# Reading a nanobody interface on 5-hydroxyisourate hydrolase

The surface this nanobody covers on bacterial 5-hydroxyisourate hydrolase is a stretch of β-strands bordered by loops. Leucines and histidines lie along the strands, while the loops add a glycine, a proline, a tyrosine and several charged side chains.

Target sequence: MPAKLSTHVLDTMHGRPAAGVALSLYRLDAAPDAWCLLVQTTTNADGRTDAPLLVADALLAGVYEIRFQIGAYFAALGVTSPTPDAPAFLDEVPIRFGISDPTAAYHVPLLATPWSYGTYRGS

Starting nanobody: QLQLVESGGGLVQAGGSLRLSCTASGSATAMGWFRQGPGKEREFVAVIIVPTGQAYYVDSVKGRFTISRDNAKNTLYLQMNSLKSEDTAVYYCAAFSLTDESSDFYWGKGTRVTVSS

A model of the two together, with the target as the first chain:
Amino acid sequence: MPAKLSTHVLDTMHGRPAAGVALSLYRLDAAPDAWCLLVQTTTNADGRTDAPLLVADALLAGVYEIRFQIGAYFAALGVTSPTPDAPAFLDEVPIRFGISDPTAAYHVPLLATPWSYGTYRGS
Amino acid sequence: QLQLVESGGGLVQAGGSLRLSCTASGSATAMGWFRQGPGKEREFVAVIIVPTGQAYYVDSVKGRFTISRDNAKNTLYLQMNSLKSEDTAVYYCAAFSLTDESSDFYWGKGTRVTVSS
């Protein structure tokens, strides 16, 4: 398998791909608490990104975090109606993970409802 | 094609228990139960992530329903306890293959659960 990092978002509430979810990938810099933004994108109709988040030499060992805009996704569907005074229960969902072998392939899907989420290392 | 066959539906009195089964013809990365009550849209009930066994539930069933899987038999279960009339629905087994190359969604035909008050 070529070295890459990819993601996938399932709208678990509706049992379908979560299309149009905004997400950002960060890597923890050498300095503590310094996060470097690497990618900003959205999920496509299949709930994936059109290209892997990272490929080949761009994949480095380190600590990563994908931040998914789940609140905005469900709000756009009319499931939730957040306001500044009454925020959605889940808004930005962060998934932090480590990569120790930069030659491997990593797939990090997110399964989300308005009130819960899960992740795992997939294939 | 992955095929899903549900069983175990029936009529039960409120407060009773029922166990649903779903036999899958192949592998999936997540499997779950959805339900559709009379005059309602289909709603999420529970999902299990196959590689980890981690399960997630809609709030209205937490503490009453348990999703589980027998890997050897490739069978998904839903143990439903303390049933209420609002649990009356057709229950659908679902399987999702969420890979870096594909997004595949499979649905069973459903099994009817009726909870009498």
């Amino acid at each position: 398998m070529p070295a890459k990092l990819s993601t996938h978002v399932l709208d678990t509430m509706h049992g379908r791909p979560a299309a149009g979810v905004a997400l950002s990938l960060y890597r923890l810099d050498a300095a503590p608490d310094a996060w470097c933004l690497l990618v900003q994108t959205t999920t496509n109709a299949d709930g994936r990104t059109d290209a892997p988040l990272l490929v080949a030499d761009a994949l480095l060992a380190g600590v990563y975090e994908i931040r998914f805009q789940i609140g905005a996704y469900f709000a756009a569907l009319g499931v939730t109606s957040p306001t500044p005074d009454a925020p959605a229960f889940l808004d930005e969902v962060p998934i932090r993970f480590g990569i120790s072998d930069p030659t491997a392939a990593y797939h990090v899907p997110l399964l989300a409802t308005p009130w819960s989420y899960g992740t795992y290392r997939g294939s | 094609q992955l095929q899903l066959v549900e069983s175990g539906g029936g009529l039960v009195q409120a407060g009773g228990s029922l166990r649903l089964s779903c036999t899958a013809s192949g592998s999936a990365t997540a499997m779950g139960w959805f339900r559709q009550g009379p005059g309602k849209e289909r709603e999420f009930v529970a999902v299990i992530i196959v590689p980890t066994g981690q399960a997630y539930y809609v709030d209205s069933v937490k503490g009453r329903f348990t999703i589980s899987r027998d890997n050897a038999k490739n069978t998904l279960y839903l143990q439903m306890n303390s049933l209420k009339s609002e649990d009356t629905a057709v229950y659908y087994c679902a399987a999702f293959s969420l890979t870096d190359e594909s997004s595949d969604f499979y649905w069973g035909k459903g099994t009817r659960v009726t909870v009498s008050s």

Every structure here is predicted, and every outcome comes from scoring a modelled interface rather than from measurement. Numbering is sequential along each chain and follows no antibody scheme. Each mutant alters one binder residue in the running best, initially the starting nanobody.

## Serine 103 to glutamine

Binder Ser103 hydrogen-bonds to target His8 and Asp46. Can a longer polar side chain do the same job?

Prediction: The mutant is far inferior by the score. Gln103 rests against target His8, Pro17 and Asp46 but makes none of serine's hydrogen bonds, probably because its amide reaches too far.

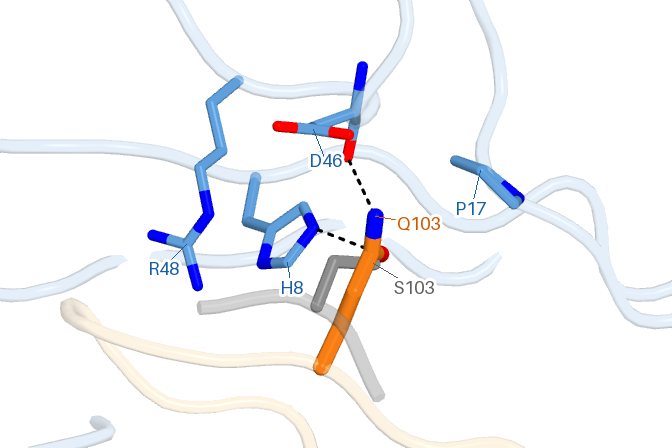
Serine 103 to glutamine, with the old side chain gray, the new one orange, and target His8, Pro17, Asp46 and Arg48 blue. Throughout, dashed lines are the polar contacts of just the one model drawn; only those that persist from model to model count as bonds in the text.

## Threonine 29 to leucine

Binder Thr29 only grazes target Tyr120. What happens with a larger, hydrophobic residue?

Prediction: By the score, leucine is far inferior. It settles against Tyr120, but binder Pro51 loses its contact with that ring, so the added bulk may disturb the existing fit.

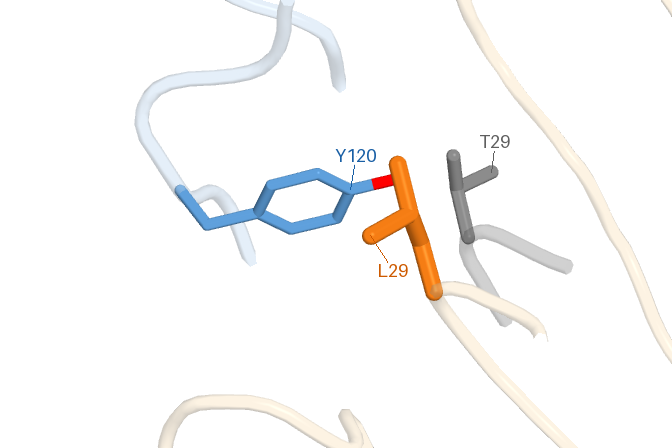
Threonine 29 to leucine, beside target Tyr120.

## Phenylalanine 96 to tyrosine

Binder Phe96 lies against target Leu10 and Gly15. What does one added hydroxyl do?

Prediction: This mutant scores as far inferior. The model cannot place it reliably, so contacts offer no explanation, though a hydroxyl may be hard to accommodate on this nonpolar patch.

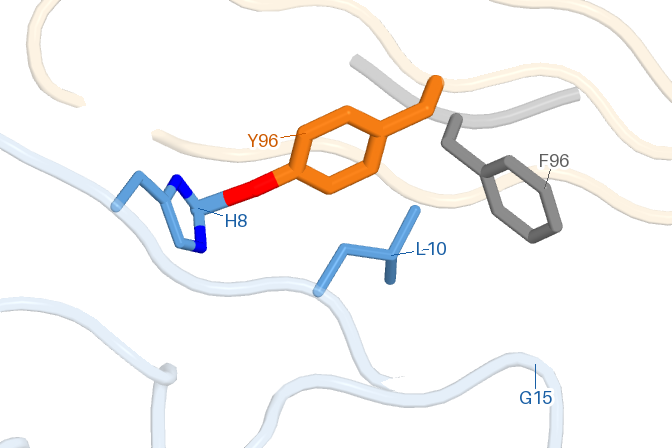
Phenylalanine 96 to tyrosine, with target His8, Leu10 and Gly15.

## Threonine 52 to methionine

Binder Thr52 just brushes target Tyr120. How does a long, flexible side chain fare here?

Prediction: Methionine is far inferior by the score. It too only brushes Tyr120, leaving the drop unexplained by contacts.

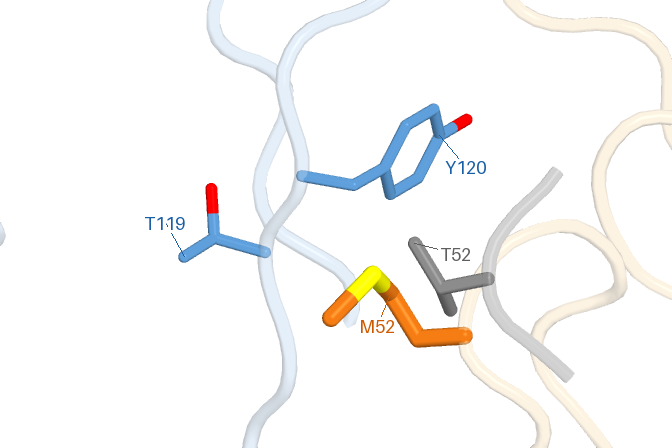
Threonine 52 to methionine, near target Thr119 and Tyr120.

## Phenylalanine 105 to isoleucine

Binder Phe105 spans target Leu10, Gly15, Arg16 and Pro17. What follows when a smaller, branched side chain replaces the ring?

Prediction: The mutant is superior by the score and becomes the running best. Ile105 touches only Arg16 and Pro17, while binder Asp100 adds packing against target Lys4. A compact residue may let the binder settle more comfortably over this loop.

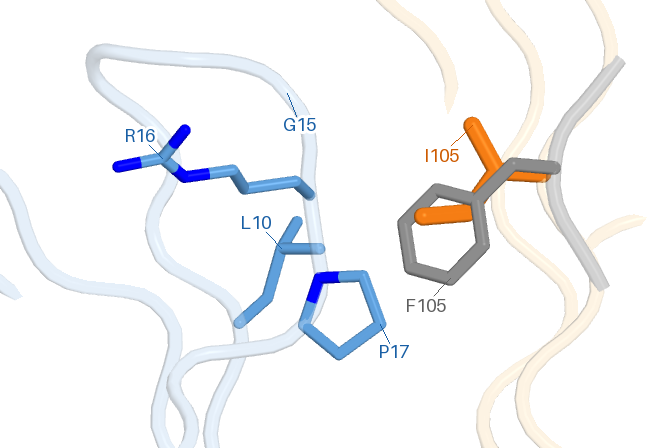
Phenylalanine 105 to isoleucine, with target Leu10, Gly15, Arg16 and Pro17.

## Leucine 98 to isoleucine

Binder Leu98 sits on the target's strands, touching His8, Leu10 and Leu111. Does moving its branch point matter?

Prediction: On this running best, isoleucine is far inferior by the score. It keeps His8 and Leu10 but loses Leu111, suggesting that reaching across all three matters.

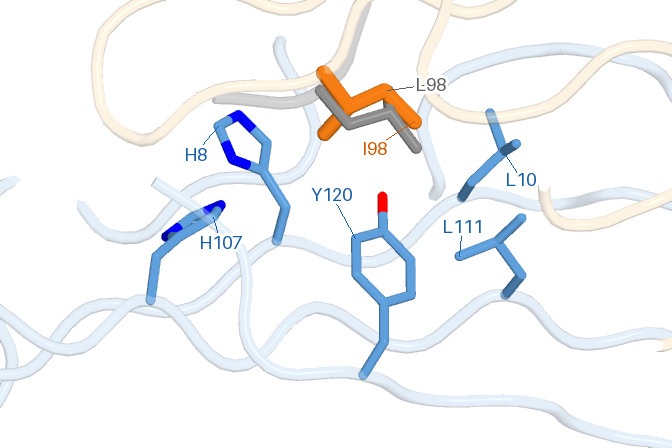
Leucine 98 to isoleucine, among target His8, Leu10, His107, Leu111 and Tyr120.

## Serine 103 to aspartate

Binder Ser103 hydrogen-bonds to target His8 and the backbone of target Asp46. How does a short acidic residue compare?

Prediction: The score rates it far inferior. Asp103 finds no lasting contact, and the binder shifts, with its Phe44 and Val47 leaving target Thr12. Repulsion from Asp46 is a plausible cause.

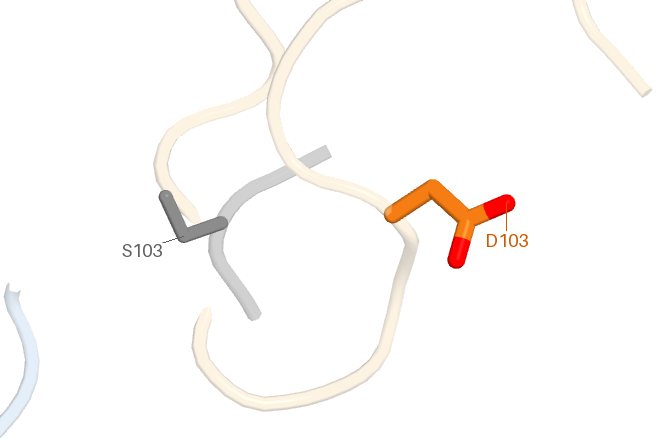
Serine 103 to aspartate, with the old binder laid onto the new pose and no target residue close enough to draw.

## Phenylalanine 96 to methionine

The ring of binder Phe96 covers target Leu10 and Gly15. Can a flexible nonpolar chain stand in?

Prediction: Methionine proves far inferior by the score. It touches Leu10 alone, and binder Ser103 and Ile105 lose contacts too. Glycine leaves its backbone exposed, and a flat ring probably covers that better.

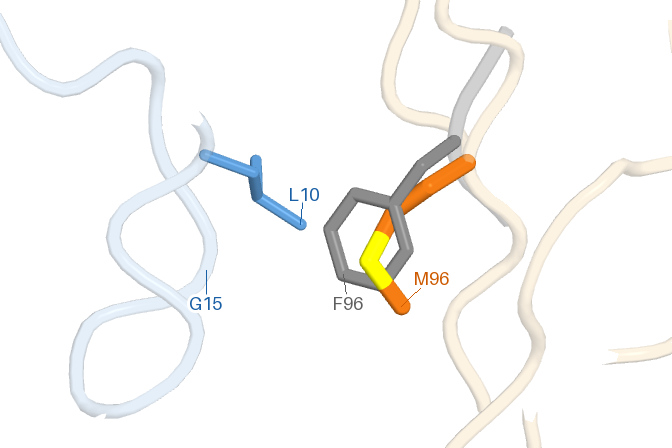
Phenylalanine 96 to methionine, with target Leu10 and Gly15.

## Threonine 99 to leucine

Binder Thr99 uses its backbone to hydrogen-bond to target His8 and His107. Does the side chain's identity count?

Prediction: Leucine is far inferior by the score. No trustworthy pose emerges, so the cause is uncertain; threonine's branching may help hold the backbone in its bonding shape.

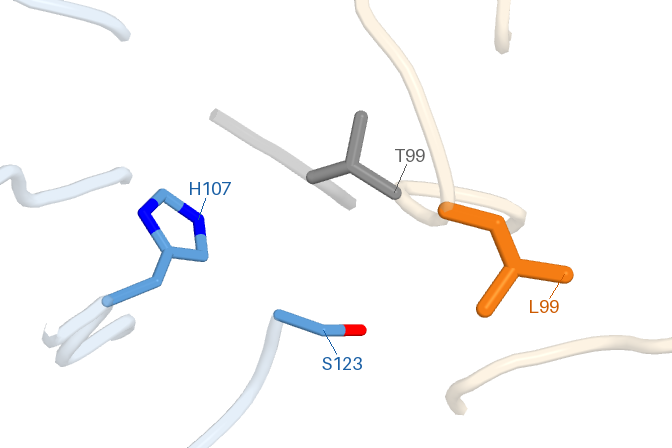
Threonine 99 to leucine, laid onto the earlier design's pose, with target His107 and Ser123.

## Threonine 29 to aspartate

In the running best, binder Thr29 both touches and hydrogen-bonds to target Tyr120. What does a carboxylate do here?

Prediction: Aspartate is superior by the score and is carried forward. It touches Tyr120 without the hydrogen bond, while binder Asp100 gains a backbone bond to target His107 and loses its packing on target Lys4. Given leucine's result, this position seems to prefer a short polar residue.

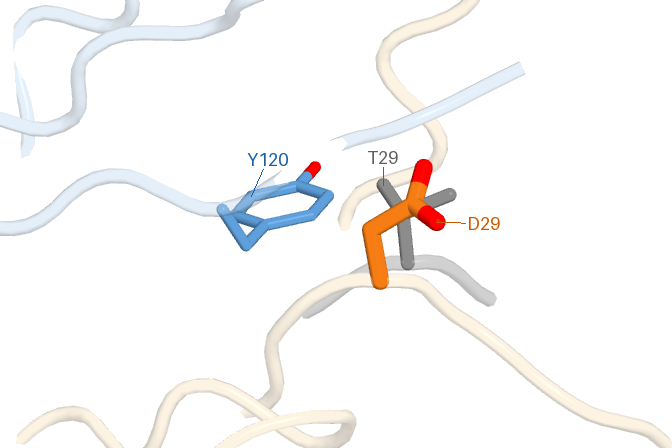
Threonine 29 to aspartate, beside target Tyr120.

## Isoleucine 49 to threonine

Binder Ile49 presses against target Gly118 and Tyr120. How does a smaller, more polar residue with the same branching fare?

Prediction: By the score, it is far inferior. Thr49 merely skims target Leu111, apparently too short to cover the surface that isoleucine does.

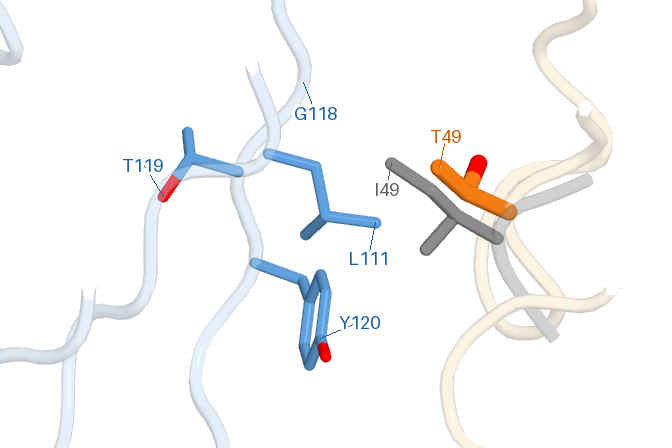
Isoleucine 49 to threonine, with target Leu111, Gly118, Thr119 and Tyr120.

## Tyrosine 56 to methionine

Binder Tyr56 lies along target Ser116, Tyr117 and Gly118, hydrogen-bonding to the Tyr117 backbone. What comes of exchanging it for methionine?

Prediction: Superior by the score, this mutant becomes the running best. Met56 contacts Ser116 and Tyr117, and binder Gln54 now bonds to the Tyr117 backbone. The slimmer side chain may give its neighbour access to the strand.

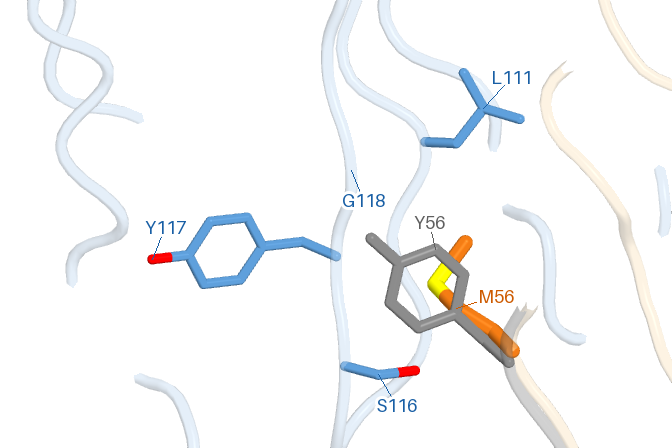
Tyrosine 56 to methionine, with target Leu111, Ser116, Tyr117 and Gly118.

## Glutamate 101 to tryptophan

The backbone of binder Glu101 hydrogen-bonds to target Arg48. What if a large aromatic replaces the acid?

Prediction: The score is about level, and Glu101 stays. Trp101 gives up the Arg48 bond and leans on target Ser123, perhaps an even trade.

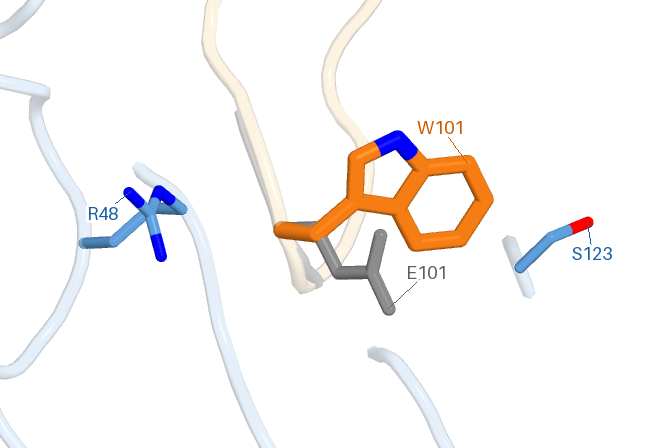
Glutamate 101 to tryptophan, with target Arg48 and Ser123.

## Glutamine 54 to arginine

Binder Gln54 hydrogen-bonds to the backbone of target Tyr117. How does a longer, charged donor compare?

Prediction: The two are comparable by the score, so Gln54 remains. Arg54 makes the same bond, which suggests either donor serves. Binder Ser103 loses its bond to target His8 at no evident cost.

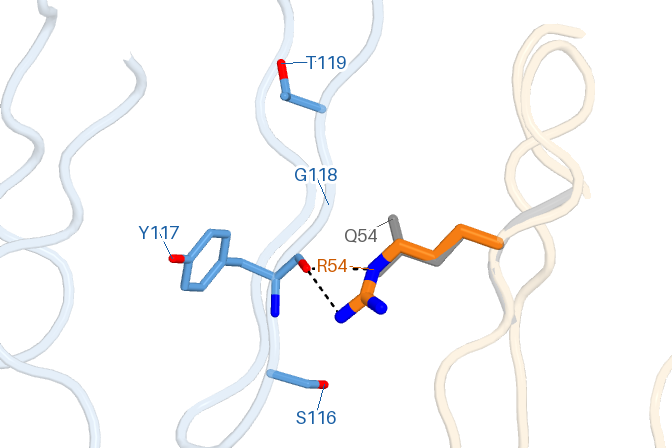
Glutamine 54 to arginine, along target Ser116, Tyr117, Gly118 and Thr119.

## Leucine 98 to asparagine

Binder Leu98 contacts target His8, Leu10 and Leu111, and its backbone bonds to target His107. What does a polar residue of similar size do?

Prediction: The score places it far inferior. Asn98 touches His8 and bonds to His107 but leaves both leucines, and neighbouring backbone bonds to the histidines disappear. Hydrophobic packing here probably anchors the binder's loop.

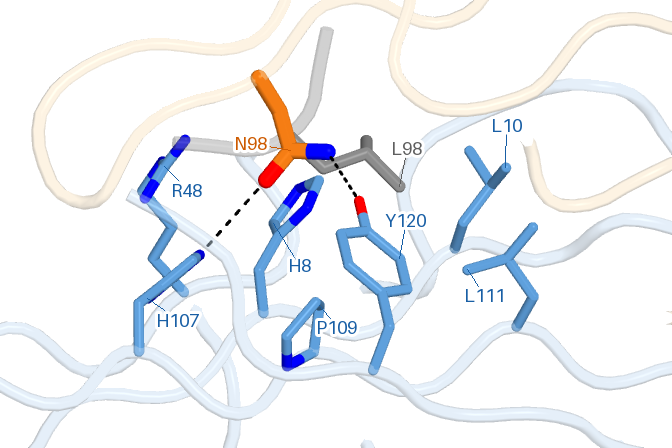
Leucine 98 to asparagine, with target residues including His8, Leu10, His107 and Leu111.

## Isoleucine 49 to arginine

Binder Ile49 now meets target Leu111, Gly118 and Tyr120. Does a long, positive side chain suit this spot?

Prediction: Arginine is far inferior by the score. It retains only Gly118, while binder Pro51 leaves Tyr120 and binder Gln54 loses its hydrogen bond. Like threonine, it seems a poor match for a largely nonpolar patch.

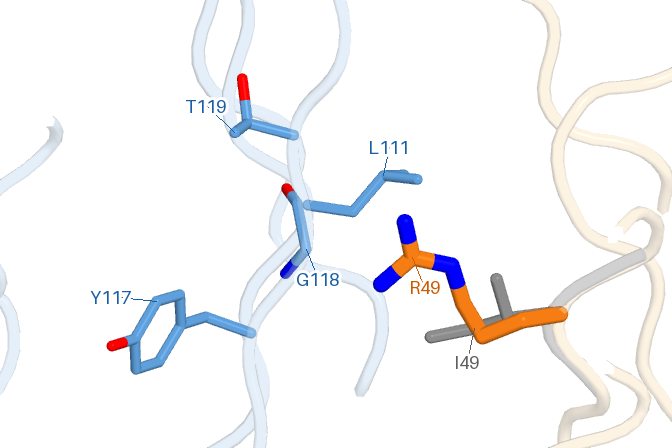
Isoleucine 49 to arginine, with the old binder laid onto the new pose, near target Leu111, Tyr117, Gly118 and Thr119.

## Proline 51 to tyrosine

Binder Pro51 rests on target Tyr120. What changes with an aromatic ring in its place?

Prediction: Little changes in the score, and Pro51 is kept. Tyr51 also rests on Tyr120, so either ring appears to supply the contact.

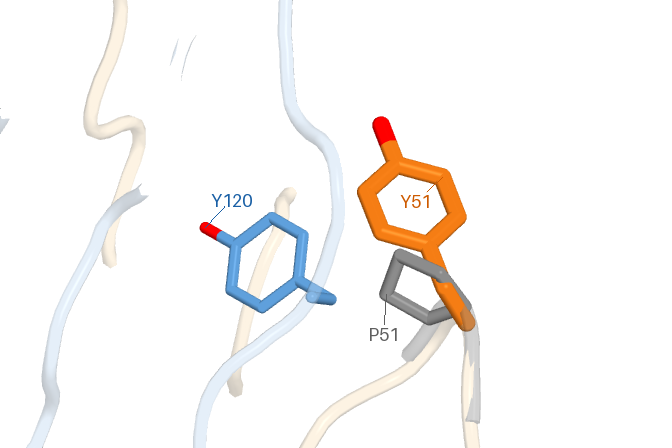
Proline 51 to tyrosine, beside target Tyr120.

## Leucine 98 to isoleucine, alongside Asp29 and Met56

Binder Leu98 still touches target His8, Leu10 and Leu111. How does isoleucine fare now that the binder carries Asp29 and Met56?

Prediction: This time it is about equal by the score, and Leu98 stays. Ile98 holds all three contacts and adds target Tyr120. Keeping Leu111 may explain the difference, a reminder that a mutation's effect can depend on the rest of the binder.

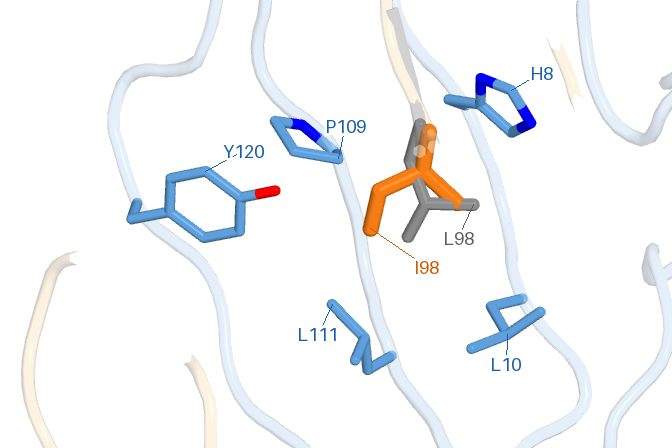
Leucine 98 to isoleucine, among target His8, Leu10, Pro109, Leu111 and Tyr120.

## Aspartate 100 to proline

Binder Asp100 forms a salt bridge with target Lys4 and backbone hydrogen bonds with target Arg48, His107 and Ser123. What does a rigid, uncharged residue do?

Prediction: The score is essentially unchanged, and Asp100 remains. Pro100 bonds to Arg48 and touches His107 but lacks the other links. Those may contribute little, or a stiffer loop may offset their loss.

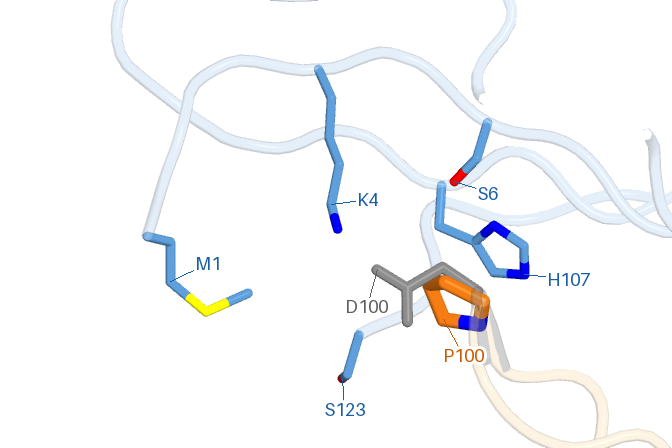
Aspartate 100 to proline, with target Met1, Lys4, Ser6, His107 and Ser123.

## The overall best

The best design carries phenylalanine 105 to isoleucine, threonine 29 to aspartate and tyrosine 56 to methionine. It is far superior to the start by the score, and its interface is predicted with confidence.

Final nanobody: QLQLVESGGGLVQAGGSLRLSCTASGSADAMGWFRQGPGKEREFVAVIIVPTGQAMYVDSVKGRFTISRDNAKNTLYLQMNSLKSEDTAVYYCAAFSLTDESSDIYWGKGTRVTVSS

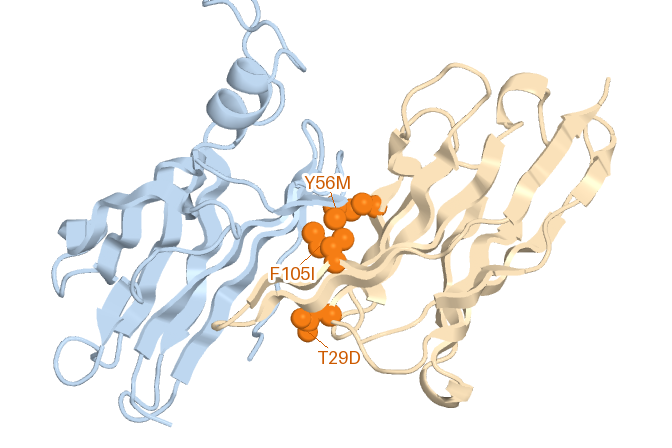
The final complex, target pale blue and binder pale orange, with the side chains that differ from the start as orange spheres.

## What does this target want from a binder?

The predictions favor a closely fitted hydrophobic centre: binder Phe96 over target Leu10 and Gly15, binder Leu98 across target His8, Leu10 and Leu111, and binder Ile49 against target Leu111, Gly118 and Tyr120. Beside it, they favor keeping binder Thr99, whose backbone bonds to target His8 and His107, and the small binder Ser103 next to target Asp46.

Around that centre, the predictions prefer a binder with a short acidic residue at 29, a flexible nonpolar one at 56 and a compact branched one at 105. Binder positions 51, 54, 100 and 101 each tolerate the one alternative tried.

The binder changes they disfavor are polar or charged residues at 49, asparagine at 98, tyrosine or methionine at 96, a longer or acidic side chain at 103, leucine at 29 or 99, and methionine at 52.